Interviewer: The target is a BadM/Rrf2 family transcriptional regulator from Eubacteriales: MRISTRGRYGLRAIVDLAVYSKGGYTALNSIAERQGISEKYLEQVFNALKKAGMVKSVKGSRGGYILACDSASTTVGDVLRVLEGELSVVEPSQKETGMQDAMEKFLEKNVWSKINDRINSVLNSITIEDLVNEYRKMMEASSLIYYI

The starting design is a 68-residue minibinder: SAEAADDAQYSEMLLDDLEYGVIDPREGRRELRKALRRMRGEDPDAVAGEDVAEDVAEIPEELRRRAQ

Where do they meet?

Designer: Mainly along the binder's first helix, which lies against two stretches of the target: Arg2 to Tyr9, and the loop and helix from Gly36 to Gln44. Every structure and outcome here is computed, not measured.

Interviewer: Is the D17W variant a stronger or weaker binder than the starting design?

Designer: Far weaker, by prediction. The binder's Asp17 forms a salt bridge with target Arg6 and a hydrogen bond with target Tyr41. Bulky, neutral tryptophan cannot replace that charge pairing, and no reliable binding arrangement emerges.

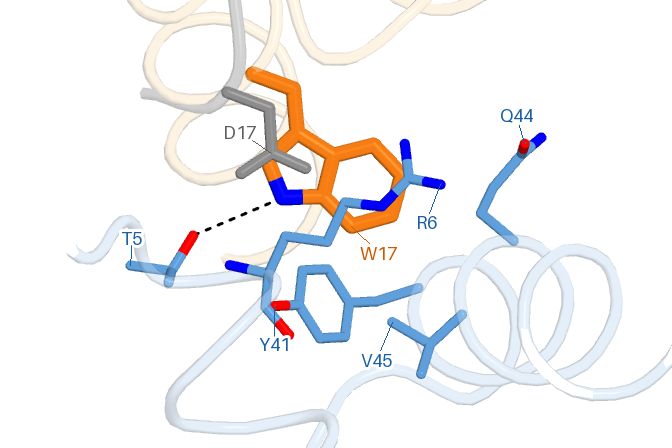
D17W beside target Arg6 and Tyr41, with the old side chain gray, the new one orange and target residues blue. Each close-up shows one of several predicted models, with close polar atoms joined by dashes; the description keeps to bonds found in a majority of the models.

Interviewer: Y10Q: good idea or bad?

Designer: Bad; predicted binding drops. The binder's Tyr10 rests against target Lys40, Tyr41 and Gln44, hydrogen-bonding to the last. With glutamine the placement becomes uncertain, suggesting that the broad ring matters.

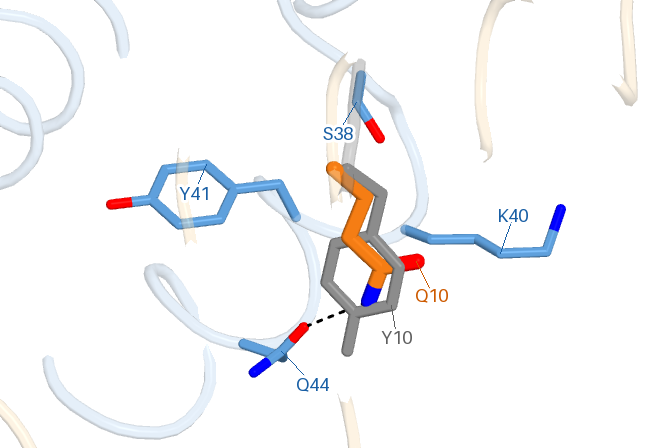
Y10Q with target Lys40, Tyr41 and Gln44.

Interviewer: How does V22W look?

Designer: Very poor; modelled binding deteriorates sharply. Val22, in the binder's loop, nestles against target Arg6 and Glu84. Tryptophan yields no dependable complex, perhaps because it is too large.

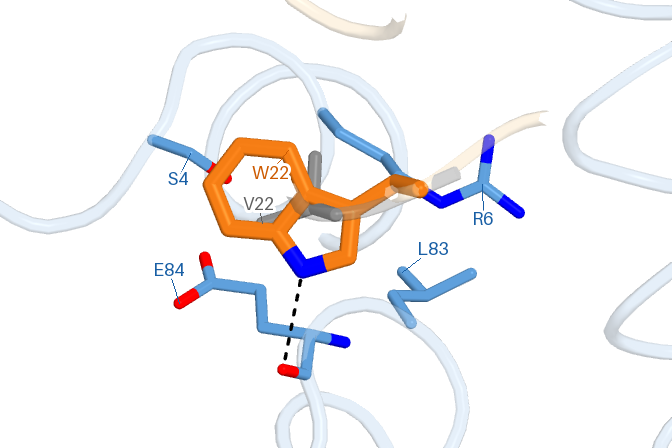
V22W with target Arg6 and Glu84.

Interviewer: Does E3T/Y20L reduce binding?

Designer: Yes, it is predicted to. Threonine gives up binder Glu3's salt bridge to target Lys40. Leucine still touches target Arg2 and Ser4 but lacks Tyr20's hydrogen bond to Arg2. Either loss could be responsible, and the starting design remains the parent sequence.

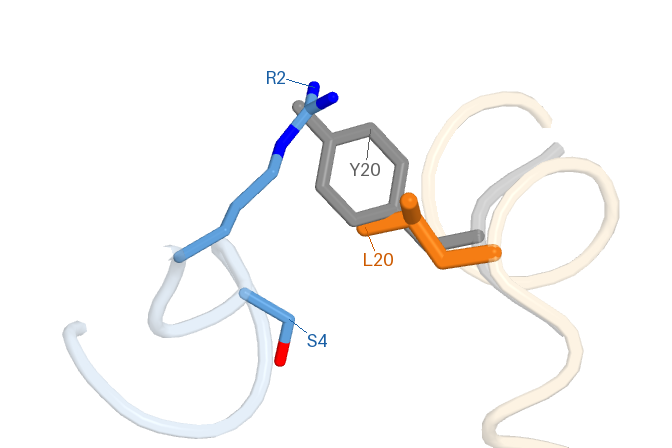
Y20L with target Arg2 and Ser4.

Interviewer: How does D6E/Y20E alter the interaction?

Designer: It enhances the predicted interaction and becomes the parent sequence. The binder's Glu20 leaves target Arg2 and hydrogen-bonds to both the side chain and backbone of target Thr5, which binder Asp16 now touches too. Binder Glu6 keeps hydrogen bonds to target Ser38, Glu39 and Lys40, but loses the Lys40 salt bridge and a backbone hydrogen bond to Ser38. This variant alone cannot apportion the credit.

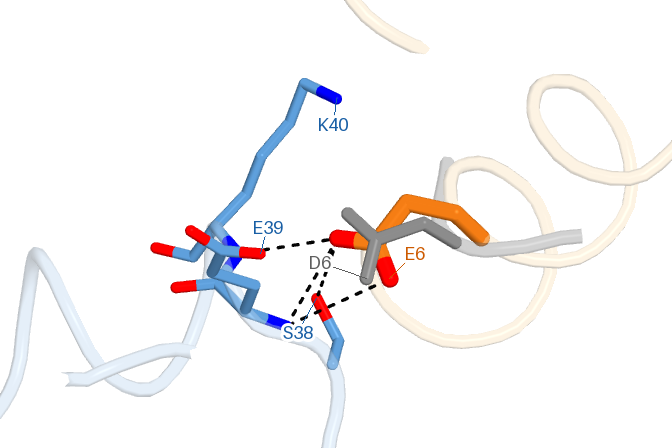
D6E with target Ser38, Glu39 and Lys40.

Interviewer: How does the reversal E6D compare with that parent?

Designer: It outperforms it in predicted affinity and is carried forward. The binder's Asp6 regains its salt bridge with target Lys40, and Asp7 settles against that lysine. The shorter acid seems to fit better. Only Y20E now differs from the start, so that substitution is favorable by itself.

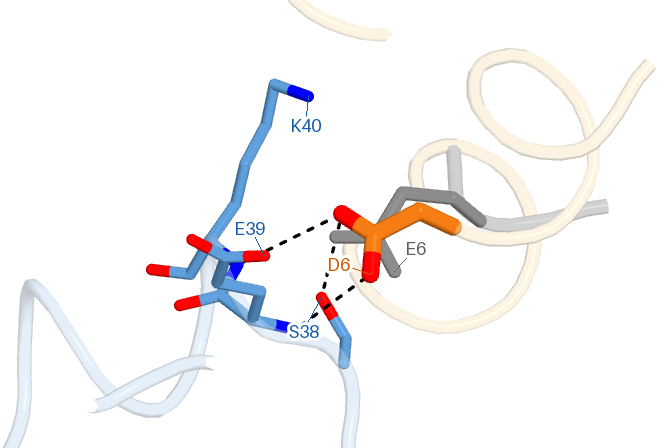
E6D with target Ser38, Glu39 and Lys40.

Interviewer: Is E31I stronger or weaker?

Designer: Much weaker, as modelled. Either residue, on the binder's second helix, only grazes target Gln44, so direct contacts don't explain it. The effect may be indirect: binder Asp6 loses its hydrogen bond to the target's Lys40 backbone, and Asp7 no longer lies snugly against that lysine.

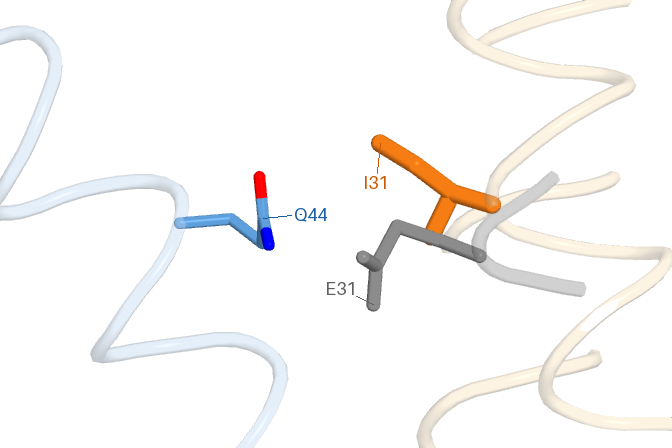
E31I with target Gln44.

Interviewer: Is D6E/D16N a good idea?

Designer: No, computed binding drops. The binder's Glu6 again lacks the salt bridge to target Lys40, and Asp7 loses its close fit there. Binder Asn16 only brushes target Thr5, where aspartate sat against it. The earlier reversal makes position 6 the likelier cause.

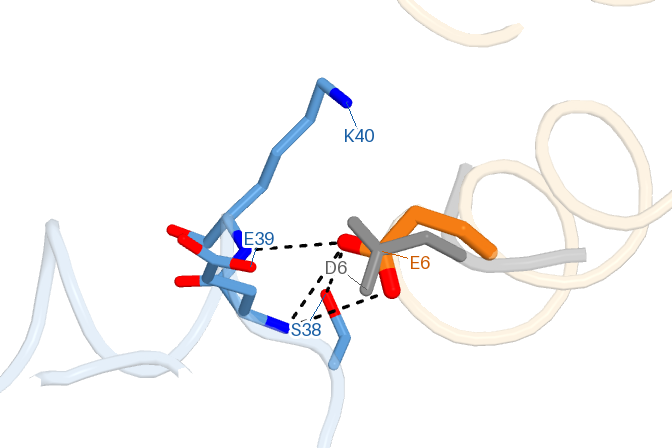
D6E with target Ser38, Glu39 and Lys40.

Interviewer: How does Q9L/M13Q look?

Designer: Poor; predicted binding declines. The binder's Gln9 hydrogen-bonds to the backbone of target Gly36 and Ser38, which a leucine side chain cannot do. Binder Gln13 keeps methionine's contacts with target Tyr9, Ile37 and Tyr41 and adds a hydrogen bond to the Ser38 backbone. Their effects cannot be separated here.

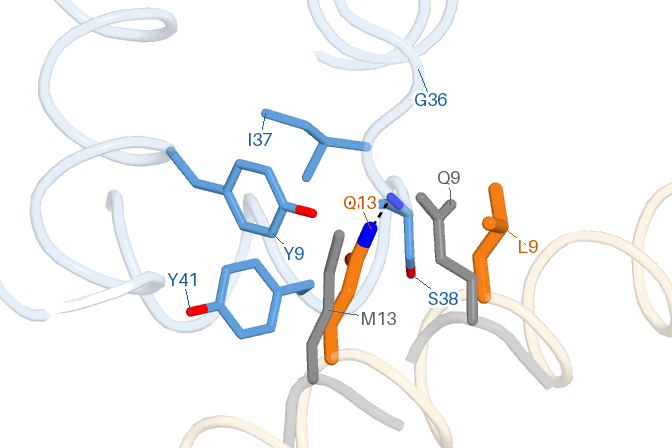
Q9L/M13Q with target Tyr9, Gly36, Ile37, Ser38 and Tyr41.

Interviewer: Does R38T reduce binding?

Designer: Yes, greatly, in the prediction. Arg38, on the binder's second helix, lies against target Lys40 despite their like charges. Threonine hardly reaches the lysine, and binder Asp6 loses its salt bridge to it. Arginine may help organize this charged cluster.

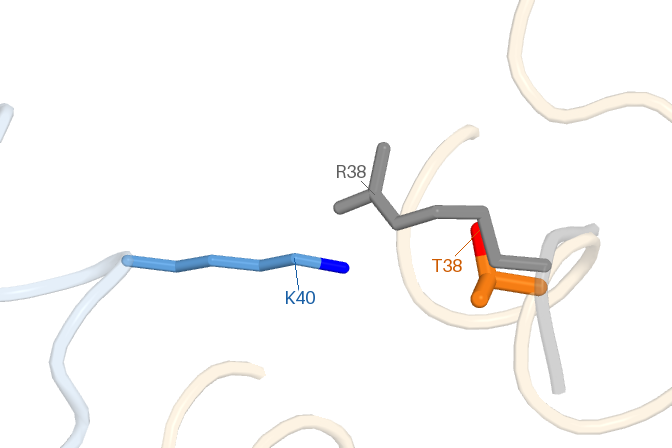
R38T with target Lys40.

Interviewer: What does D16N alone do to the interaction?

Designer: It leaves predicted binding essentially unaltered, and the parent sequence stays. The binder's contact with target Thr5 becomes marginal at little apparent cost, which again points to D6E in the earlier pair.

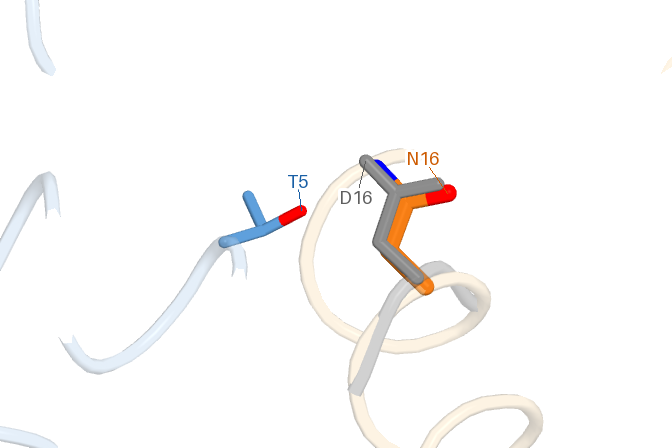
D16N with target Thr5.

Interviewer: How does R38Q compare with the parent sequence?

Designer: It falls far short in predicted affinity. Glutamine gains a hydrogen bond to target Lys40, but binder Asp6 loses both its salt bridge and hydrogen bond to that residue, and Asp7 fits less closely. As with threonine, removing an apparent repulsion seems to disturb more valuable contacts.

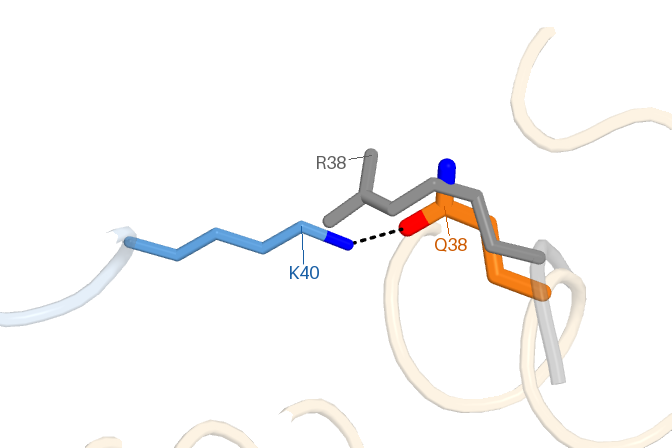
R38Q with target Lys40.

Interviewer: Is M13V stronger or weaker?

Designer: Neither; it is predicted to bind about equally and isn't kept. Valine retains target Tyr9 and Tyr41 while trading Ile37 for Thr5. Binder Asp16 gains a hydrogen bond to Thr5 as Glu20 loses one, so the changes may cancel.

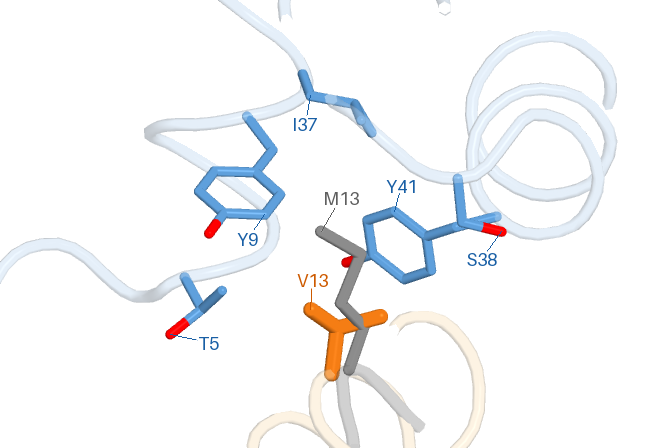
M13V with target Thr5, Tyr9, Ile37 and Tyr41.

Interviewer: E3A/D7S: good or bad?

Designer: Bad; expected binding drops. The binder's Glu3 and Asp7 both form salt bridges with target Lys40, while neither neutral replacement holds a lasting contact. Binder Asp6 loses its bridge as well. The lysine appears to favor acidic surroundings, though neither substitution is isolated.

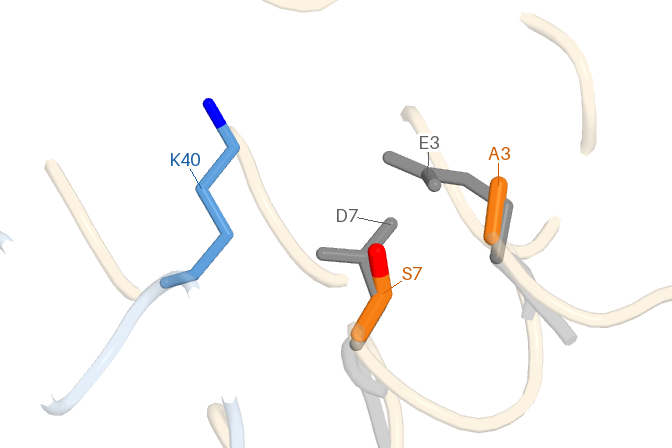
E3A/D7S with target Lys40.

Interviewer: How does Q9L/M13E look?

Designer: Very poor; predicted binding falls steeply, with no trustworthy placement. Leucine cannot make binder Gln9's hydrogen bonds, and glutamate replaces a methionine lying among target Tyr9, Ile37 and Tyr41. Since Q9L/M13Q suffers less, a charge on this largely hydrophobic patch probably adds to the damage.

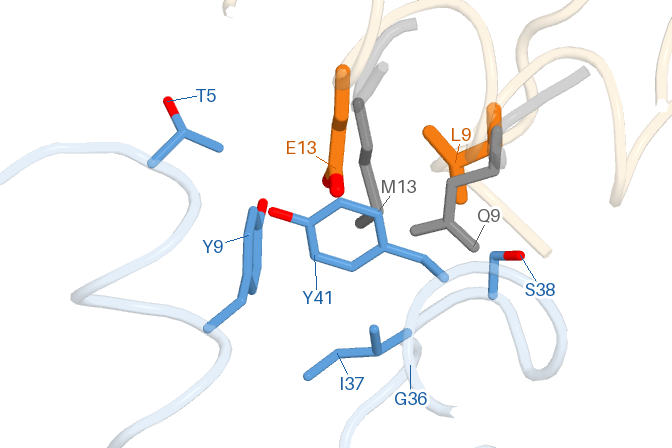
Q9L/M13E laid onto the parent's pose, with target Tyr9, Gly36, Ile37, Ser38 and Tyr41.

Interviewer: Does V22I reduce binding?

Designer: Yes, according to the model. Isoleucine still touches target Arg6 and Glu84, but binder Asp6 and Glu20 lose hydrogen bonds to the target's Lys40 and Thr5 backbone, respectively. Binder Asp16 swaps its packing against Thr5 for a hydrogen bond. Together with tryptophan, this suggests little room beyond valine.

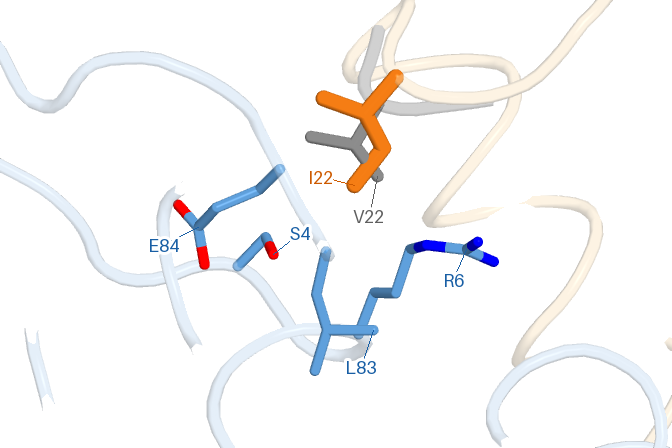
V22I with target Arg6 and Glu84.

Interviewer: How does M13L alter the interaction?

Designer: It is predicted to enhance it, and becomes the parent sequence. Leucine keeps target Tyr9 and Tyr41 but no longer touches Ile37, so no new contact explains the gain. It may suit the helix better than valine while being less flexible than methionine.

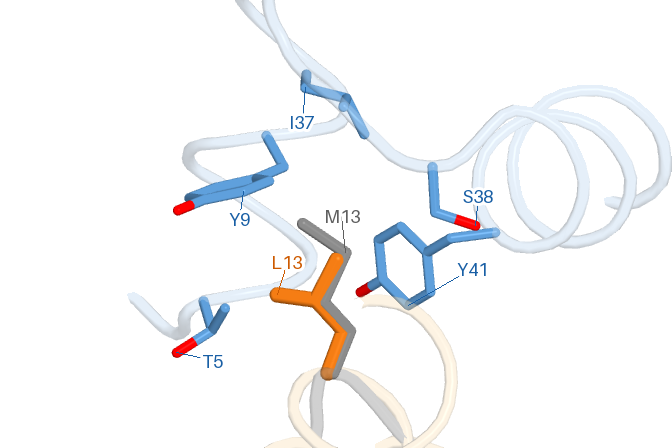
M13L with target Tyr9, Ile37 and Tyr41.

Interviewer: How does Q9I compare with that parent?

Designer: It falls far short in computed affinity. Isoleucine touches only target Ser38, losing Ile37 and the hydrogen bonds to the Gly36 and Ser38 backbone. Binder Asp6 also loses a backbone hydrogen bond to Ser38. As both Q9L variants suggest, this loop seems to need a polar partner.

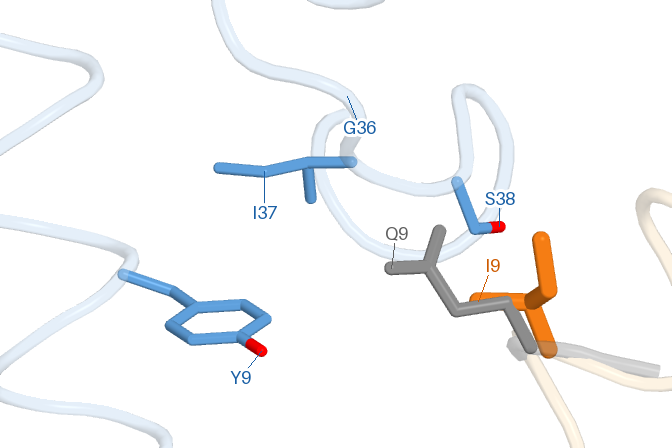
Q9I with target Gly36, Ile37 and Ser38.

Interviewer: Which design is best overall?

Designer: M13L/Y20E, predicted to bind far better than the start, with a confidently modelled interface: SAEAADDAQYSELLLDDLEEGVIDPREGRRELRKALRRMRGEDPDAVAGEDVAEDVAEIPEELRRRAQ

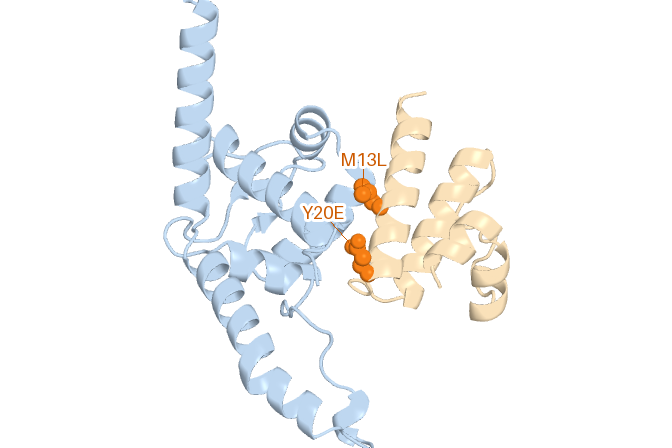
The final complex, with the target pale blue, the binder pale orange and side chains that differ from the start as orange spheres.

Interviewer: What does this target want from a binder?

Designer: The predictions favor a helix with acids at both ends of a hydrophobic center. At one end, binder Asp6 hydrogen-bonds to the target's Ser38 to Lys40 stretch and joins Asp7 in pairing with Lys40, while Gln9 engages the neighboring loop backbone. In the center, the binder's aromatic Tyr10 and aliphatic Leu13 cover target Tyr41. At the other end, binder Asp17 pairs with target Arg6, Glu20 hydrogen-bonds to target Thr5, and compact Val22 fits beside Arg6.

On the binder, the predictions argue against lengthening Asp6, stripping the nearby acids, making position 9 hydrophobic, putting an acid at 13, or adding bulk at 17 or 22. Position 16 tolerates asparagine. They also favor keeping Glu31 and Arg38, which seem to matter more than their direct contacts suggest.